A minibinder for an Actinomycetota O-methyltransferase

The surface that this 88-residue minibinder covered on an O-methyltransferase from Actinomycetota was assembled from several stretches of the enzyme. It took in the amino terminus and the helix after it, a patch bearing an arginine, a proline and a tryptophan, and polar loops and helices from later in the chain. All structures and outcomes described here were computed, and none was confirmed by experiment.

Target sequence: MNGIIRPEVERYAEEHTTPPPPHLRDLAEQTRESLSSPWMMTGAVEGRFLELLVFASTARSVLEIGTFSGYSSLSMAAGLPAGGHIVSCEIDPEVAEVARGHIAASPYADRIEIRVGPALDTVADLPGPFDLVFIDADKVAYRDYLEAVLPKLSERGLIAIDNTLWSGRVVDEAEPDERTRALVELNDALRVDPRLVCVQLTVRDGITLVRRAPGGV

Starting binder sequence: QDYSGVDIDNVTLDELIDMFEAYLAERGKTLDDYTTEASLTKAIDAFLKKMMKDYLKVHEDTDVVYNFFYFASNDLQHVLQKAAGLLR

Modelled complex:
Amino acid sequence: MNGIIRPEVERYAEEHTTPPPPHLRDLAEQTRESLSSPWMMTGAVEGRFLELLVFASTARSVLEIGTFSGYSSLSMAAGLPAGGHIVSCEIDPEVAEVARGHIAASPYADRIEIRVGPALDTVADLPGPFDLVFIDADKVAYRDYLEAVLPKLSERGLIAIDNTLWSGRVVDEAEPDERTRALVELNDALRVDPRLVCVQLTVRDGITLVRRAPGGV
Amino acid sequence: QDYSGVDIDNVTLDELIDMFEAYLAERGKTLDDYTTEASLTKAIDAFLKKMMKDYLKVHEDTDVVYNFFYFASNDLQHVLQKAAGLLR
């Protein structure tokens, strides 16, 4: 069983990443008991990447689509400037309640709000603009999430899309399943969209970063 | 069954499938008992959650461990759901 990166290289990178703080270690331990798929949680390397992305961009308004355990919400919160805030969308109220517990036990309880319900409805109700959007939910809906958030993205805003390499299945040419096909179509569409500049990174299961194209549309 | 001794760096997908079938057999089940994508997903996740719990009793809680189970879940679901004609 191999991920995207050789395990020994992945360990080396993890060993050279600042370890997660106690509240994230506690979250990971508790998630193993409270959620059916604890491995869906954002990990420590990706978590520090998201923190530094928020920090470097000075993102004051962050939108997350897909809360799950709250690991990525809490990672990003550590990078927020003063007065910065995260709205995190979670469709499953039971999953949201678990995440609320972790957030309440953290230093960032005041900085993160979970909205329960379909993310597209929540985004429609939010005025924006967003300085950073993190998309990590229903893979089939990723293109719909992108189109919904793009008009509400601030001038210097960024979109980060998780899992865009999908265990490497994006390069399998045989009969792709619905989720694989959706991600391949998204990746192809982003590559050629004149409104956007994107880069796809081989971090964990793939992260694609997107900004508005400069000098026009 | 105790999964604390699994070699996550070298275990193959075929070996994981064999372990999952053994996990089901201990519970009086076979793959044929799962007729929806959701029910097979739940069974695979329960198997992997138990394996992860046993493994972490004796190993450090690291990204490599979570990434192994993330990719194992994706690969087991892809192969078994497709073989059962349950993928959409």

The starting binder met this surface mainly with its second and third helices. The second lay against the target's R32 and W39, while the third reached from the target's E14 to its R169. Each trial mutated the running best, which at first was this starting design.

The first trial made I8F, and predicted binding moved in neither direction. The position lay in a loop near the binder's amino terminus, where neither isoleucine nor phenylalanine kept a lasting contact with the target. The larger side chain apparently had nothing to bury itself against, and the mutation was not kept.

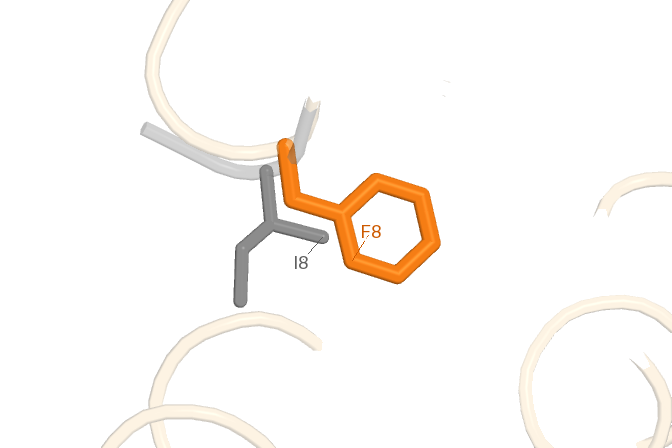
I8F is shown with the old side chain in gray and the new in orange; target residues, blue in the close-ups, are too distant to appear here. The close-ups each come from a single predicted structure, whose polar contacts are dashed; the text goes by what most predictions agree on, which may be fewer bonds.

As a result of F71Y, in the third helix, predicted affinity was neither gained nor lost. The phenylalanine had rested on the target's G3, S167 and D205. Tyrosine kept G3 and S167 and hydrogen-bonded to the backbone of the target's R204, but the binder's N67 and Y70 stopped packing against that arginine. Gains and losses may have cancelled, and F71 stayed.

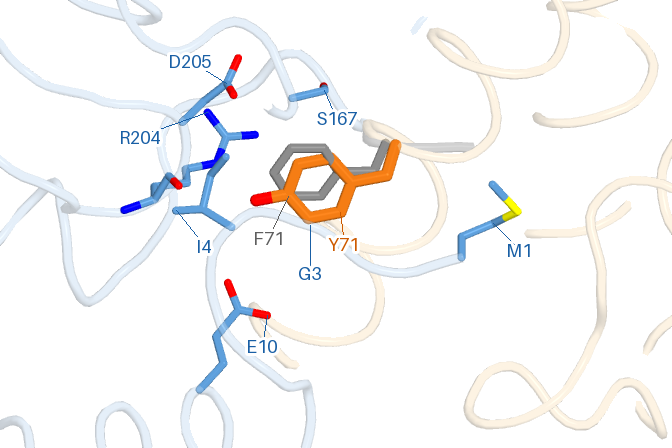
F71Y is shown with target residues including G3, S167, R204 and D205.

For the K49Y variant, the interface was predicted to bind about as before. In the second helix, the lysine had hydrogen-bonded to the target backbone at E33 and L35 while lying against S36 and W39. Tyrosine bonded to the backbone of the target's R32 instead and leaned on R32, P38 and W39. Both side chains pair a nonpolar body with a hydrogen-bond donor at the tip, which may explain why they were interchangeable. K49 was retained.

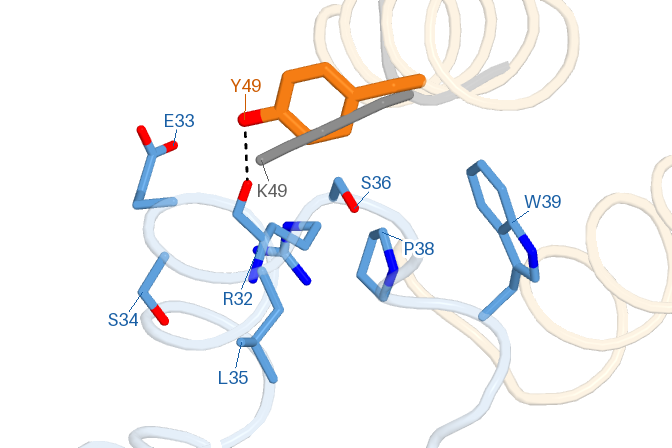
K49Y is shown beside the target's R32, E33, L35, S36, P38 and W39.

The computed change in binding for H78N was negligible. Histidine, late in the third helix, had lain against the target's R169. Asparagine preserved that contact and added hydrogen bonds to R169 and the target's E173, which also formed a salt bridge with the binder's K82. Polar groups give up bonds to water when they pair, so the net return may have been small. The mutation was set aside.

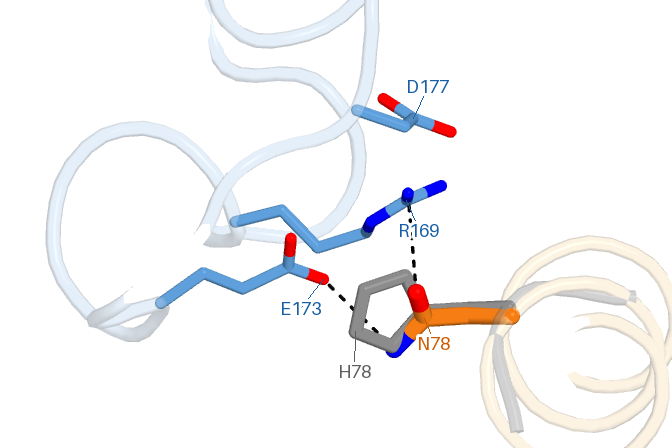
H78N is shown with the target's R169, E173 and D177.

R88P left predicted binding essentially unchanged relative to the running best. The binder's last residue had shared a main-chain hydrogen bond with the target's E178, whereas proline, which lacks an amide hydrogen, only grazed D177 and E178. That bond at the end of the chain seemed to count for little. R88 remained.

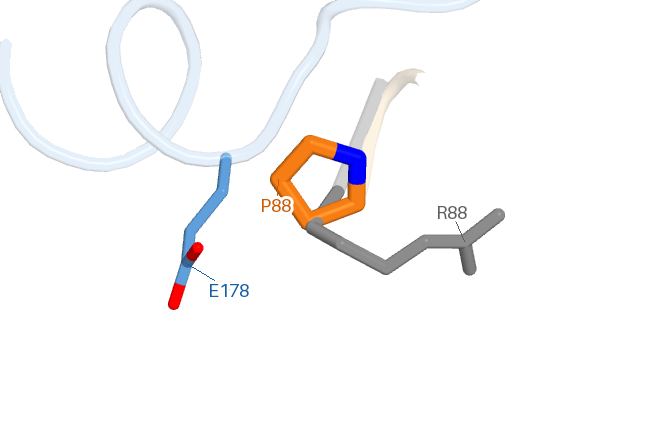
R88P is shown next to the target's E178.

The next trial combined F68S and N74H in the third helix, and predicted binding shifted neither up nor down. Serine gave up most of the phenylalanine's contact with the target's M1, while the binder's I8 and D9 gained main-chain hydrogen bonds to that residue. Histidine replaced the asparagine's hydrogen bond to the target's S167 with packing against W166 and S167, keeping the backbone bond to R169. The new contacts may have compensated for the old. Neither mutation was kept.

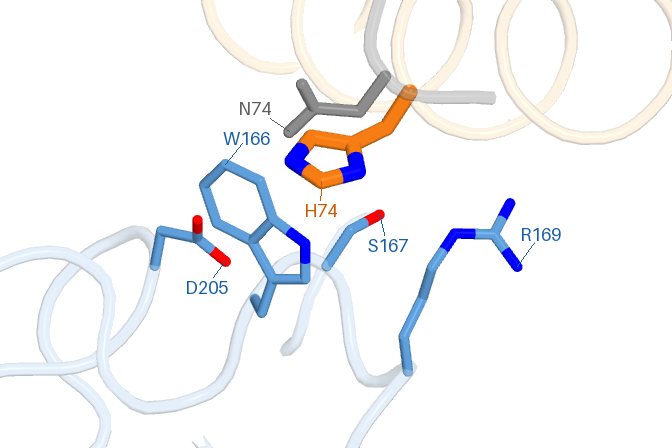
N74H is shown with the target's W166, S167, R169 and D205.

With D61P and H78Y together, predicted affinity was gained. In the loop before the third helix, the aspartate's salt bridge to the target's R32 gave way to proline packing against the same arginine. Tyrosine lay on the target's R169 as histidine had. Elsewhere, the binder's Y66 reached the target's W39, its A72 met the target's M1, and its R88 formed a salt bridge with the target's E178. Proline may have steadied the loop, and tyrosine may have offered arginine a broader face, but neither was tested alone. Both were carried forward in the new running best.

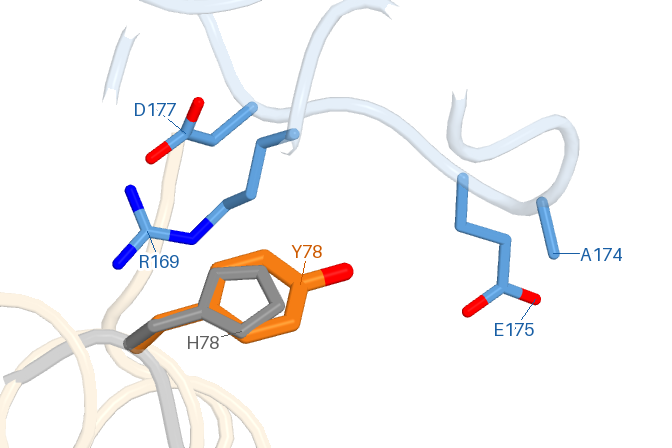
H78Y is shown with the target's R169, A174, E175 and D177.

The variant carrying L13I and D63M was predicted to bind worse. Isoleucine, in the first helix, touched the target's M1 as leucine had. At the start of the third helix, aspartate had hydrogen-bonded to the target backbone at A44 and V45, despite sitting near the like charge of E14. Methionine lost those bonds and lay against the target's E10, E14 and V45. A long nonpolar chain may have suited this acidic site poorly, although L13I could have shared the cost. Both were discarded.

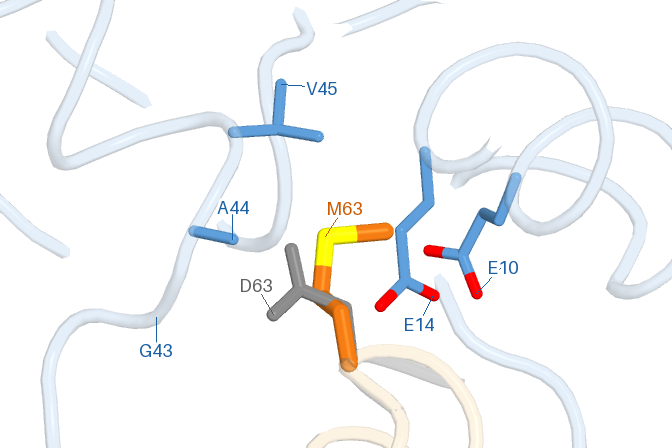
D63M is shown among the target's E10, E14, G43, A44 and V45.

For Y66M with N74Q, there was no clear change in computed binding. The tyrosine, in the third helix, had hydrogen-bonded to the target's R32 and the backbone of A28, and had contacted R32, P38, W39 and M41. Methionine kept only the packing against R32 and W39. Glutamine exchanged the bond to the target's S167 for contact with W166. The contacts did not explain why so much could be given up so cheaply, and the running best stood.

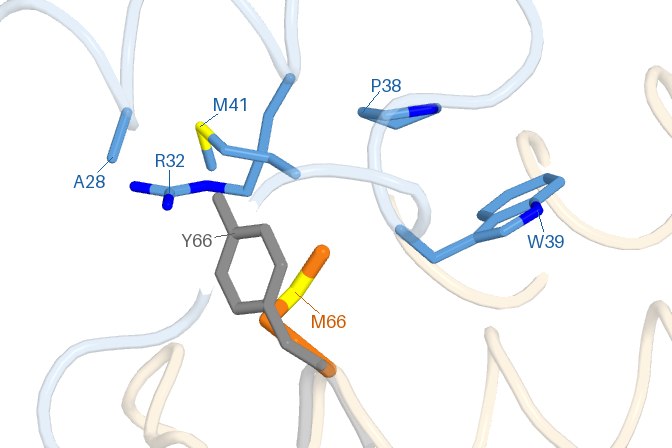
Y66M is shown with the target's A28, R32, P38, W39 and M41.

D63T was predicted to bind on a par with the running best. Threonine lost the bonds to the target's A44 and V45, but it removed the like charge beside the target's E14 and hydrogen-bonded to that residue. Those backbone bonds were therefore dispensable, at least when a small polar side chain found another partner. D63 stayed in place.

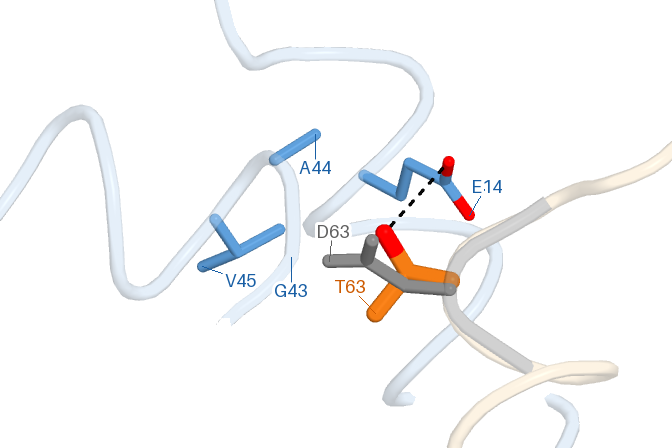
D63T is shown with the target's E14, G43, A44 and V45.

D9M, in the binder's amino-terminal loop, gave predicted binding no clear push either way. A salt bridge with the target's R11 was exchanged for a nonpolar contact with its P7. The two interactions may have been of similar, modest worth, and the mutation was not adopted.

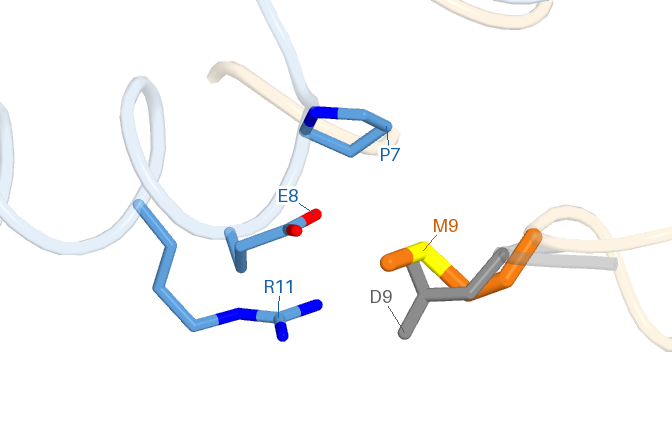
D9M is shown near the target's P7, E8 and R11.

As a result of T62R and F68L, a great deal of predicted affinity was lost. Threonine, in the loop before the third helix, had only brushed the target's E14, and arginine formed a salt bridge with E15. Leucine lay on the target's P7, where phenylalanine had lain on M1. The binder's L13 also lost M1, and its M52 and L56 came away from the target's R32. Because F68S had been tolerated alongside N74H, removal of the ring seemed an insufficient explanation. The wider loss of packing was a plausible cause, but it could not be assigned to either mutation, and both were dropped.

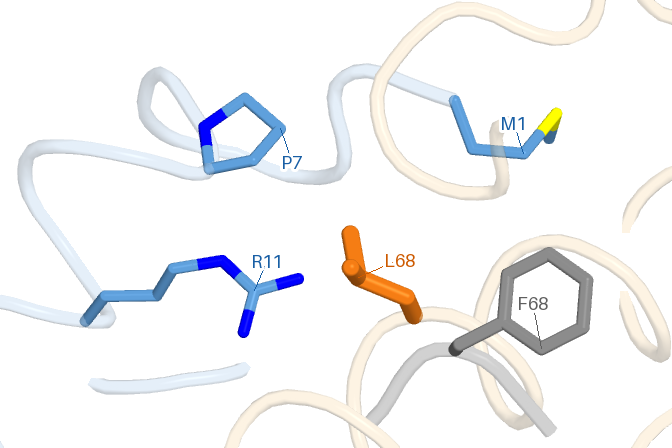
F68L is shown with the target's M1, P7 and R11.

For the L13Q variant, the modelled interface bound much as before. Glutamine in the first helix scarcely reached the target's M1, against which leucine had packed, and salt bridges from the binder's D75 and K82 to the target's R169 and E175 disappeared. None of these contacts appeared essential. L13 was retained.

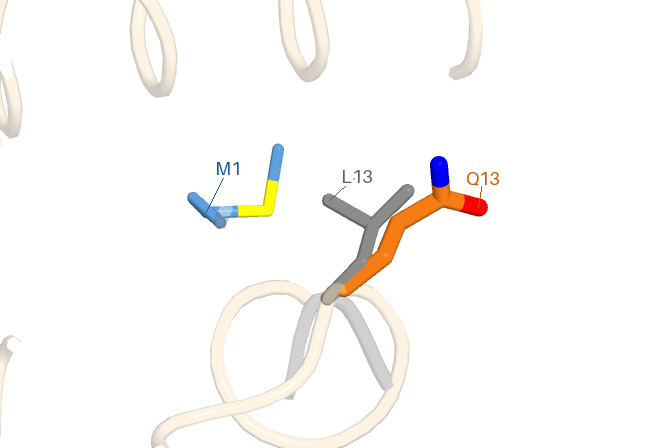
L13Q is shown beside the target's M1.

The predicted binding change for D75E was negligible. Aspartate, in the third helix, had linked the backbone of the target's M1 to its R169 through a hydrogen bond and a salt bridge. The longer glutamate simply rested against M1, again suggesting that the salt bridge contributed little. The mutation was not carried forward.

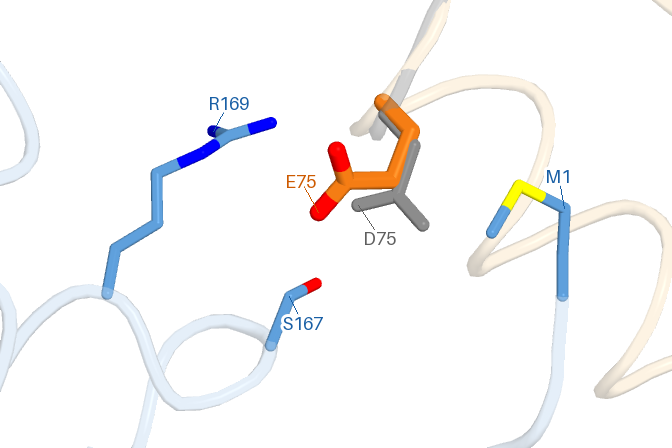
D75E is shown with the target's M1, S167 and R169.

Pairing Y66F with D75E weakened predicted binding relative to the running best. Phenylalanine, lacking the hydroxyl, lost the hydrogen bonds to the target's A28 and R32, and it kept contact with R32 and M41 but not P38 or W39. Glutamate this time retained the salt bridge to the target's R169. Since D75E alone had been neutral, Y66F was the likelier cause. Yet methionine had also lacked the hydrogen bonds and had been tolerated alongside N74Q, so the difference may have lain in the contact with W39, which methionine preserved. Neither mutation was kept.

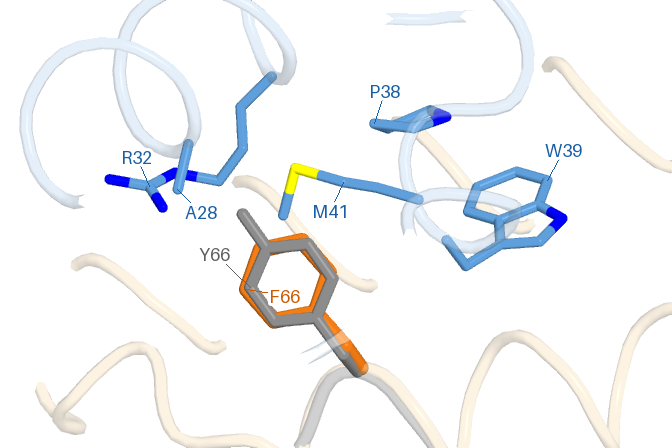
Y66F is shown with the target's A28, R32, P38, W39 and M41.

K53L moved predicted binding upward. The lysine, in the second helix, had made no persistent contact with the target, whereas leucine settled against the target's R32. The binder's M52 shifted from R32 to the target's P38, which the binder's K49 now touched as well. Arginine has a nonpolar stem that leucine can cover, and removing a positive charge from its vicinity may also have helped. This variant became the running best.

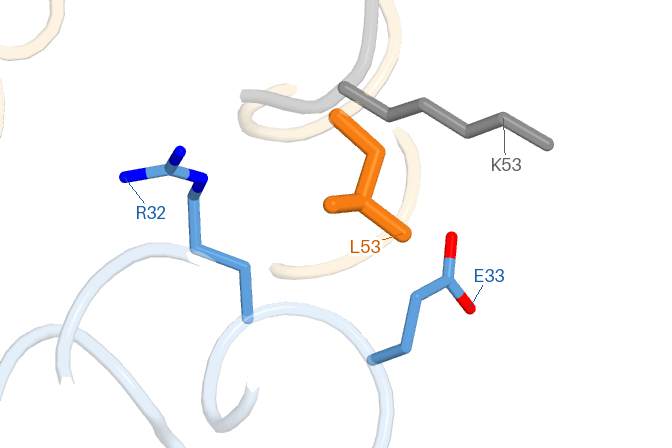
K53L is shown with the target's R32 and E33.

Following L48F and K49L, both in the second helix, predicted affinity was lost. Phenylalanine met the target's W39 as leucine had. Leucine at position 49 still lay on the target's P38 and W39 but could not hydrogen-bond to the backbone of E33 and L35. The binder's P61 and F68 also lost their respective contacts with the target's R32 and M1. Lysine and the tolerated tyrosine had both bonded to the target backbone, so the missing donor was a reasonable suspect, though the added bulk at position 48 could not be excluded. The pair was rejected.

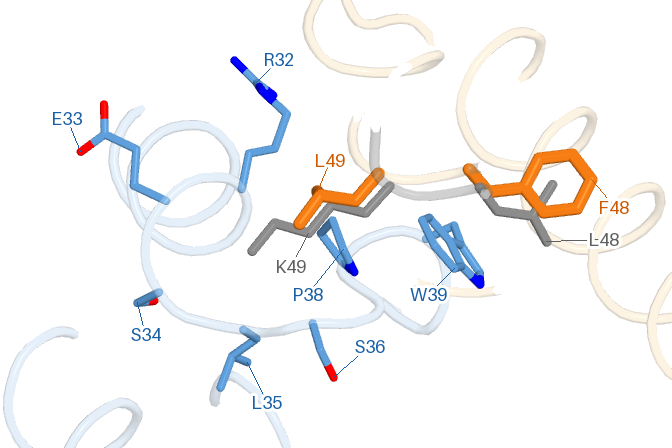
L48F and K49L are shown with target residues including E33, L35, S36, P38 and W39.

The best design overall carried D61P, H78Y and K53L. It was predicted to bind far better than the starting design, and its interface was modelled with confidence.

Final binder sequence: QDYSGVDIDNVTLDELIDMFEAYLAERGKTLDDYTTEASLTKAIDAFLKKMMLDYLKVHEPTDVVYNFFYFASNDLQYVLQKAAGLLR

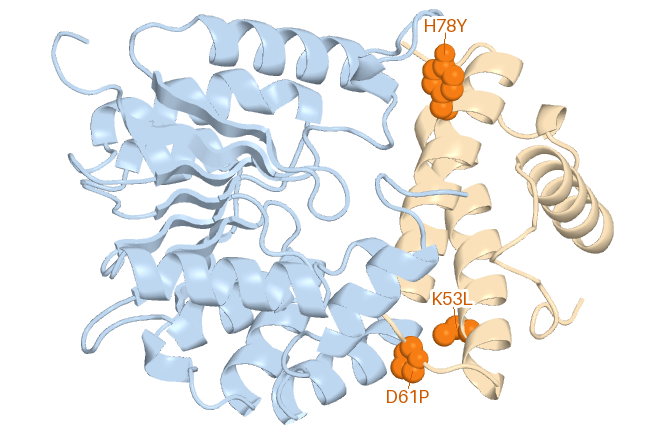
The whole final complex is shown with the target in pale blue, the binder in pale orange and the side chains that differ from the start as orange spheres.

Taken together, the predictions favored nonpolar cover over the target's R32, P38 and W39, supplied by the binder's L48, M52, L53, L56, P61, Y66 and F69. Leucine at binder position 53 had the most direct support, while proline at 61 and tyrosine at 78, the latter against the target's R169, were favored as a pair. The results were also consistent with a side chain at binder position 49 that could bond to the target backbone, a small polar residue at 63, and a residue at 66 that reached the target's W39. The binder's N67 and Y70 supplied hydrogen bonds to the target's E10, R204, N163 and D205, but they were never varied.

The predictions gave little reward for extra hydrogen bonds from binder positions 71 and 78, or for larger nonpolar residues at 8 and 9. The combinations they disfavored were L13I with D63M, Y66F with D75E, L48F with K49L and, most strongly, T62R with F68L, in which a new salt bridge came with lost packing around the target's M1 and R32.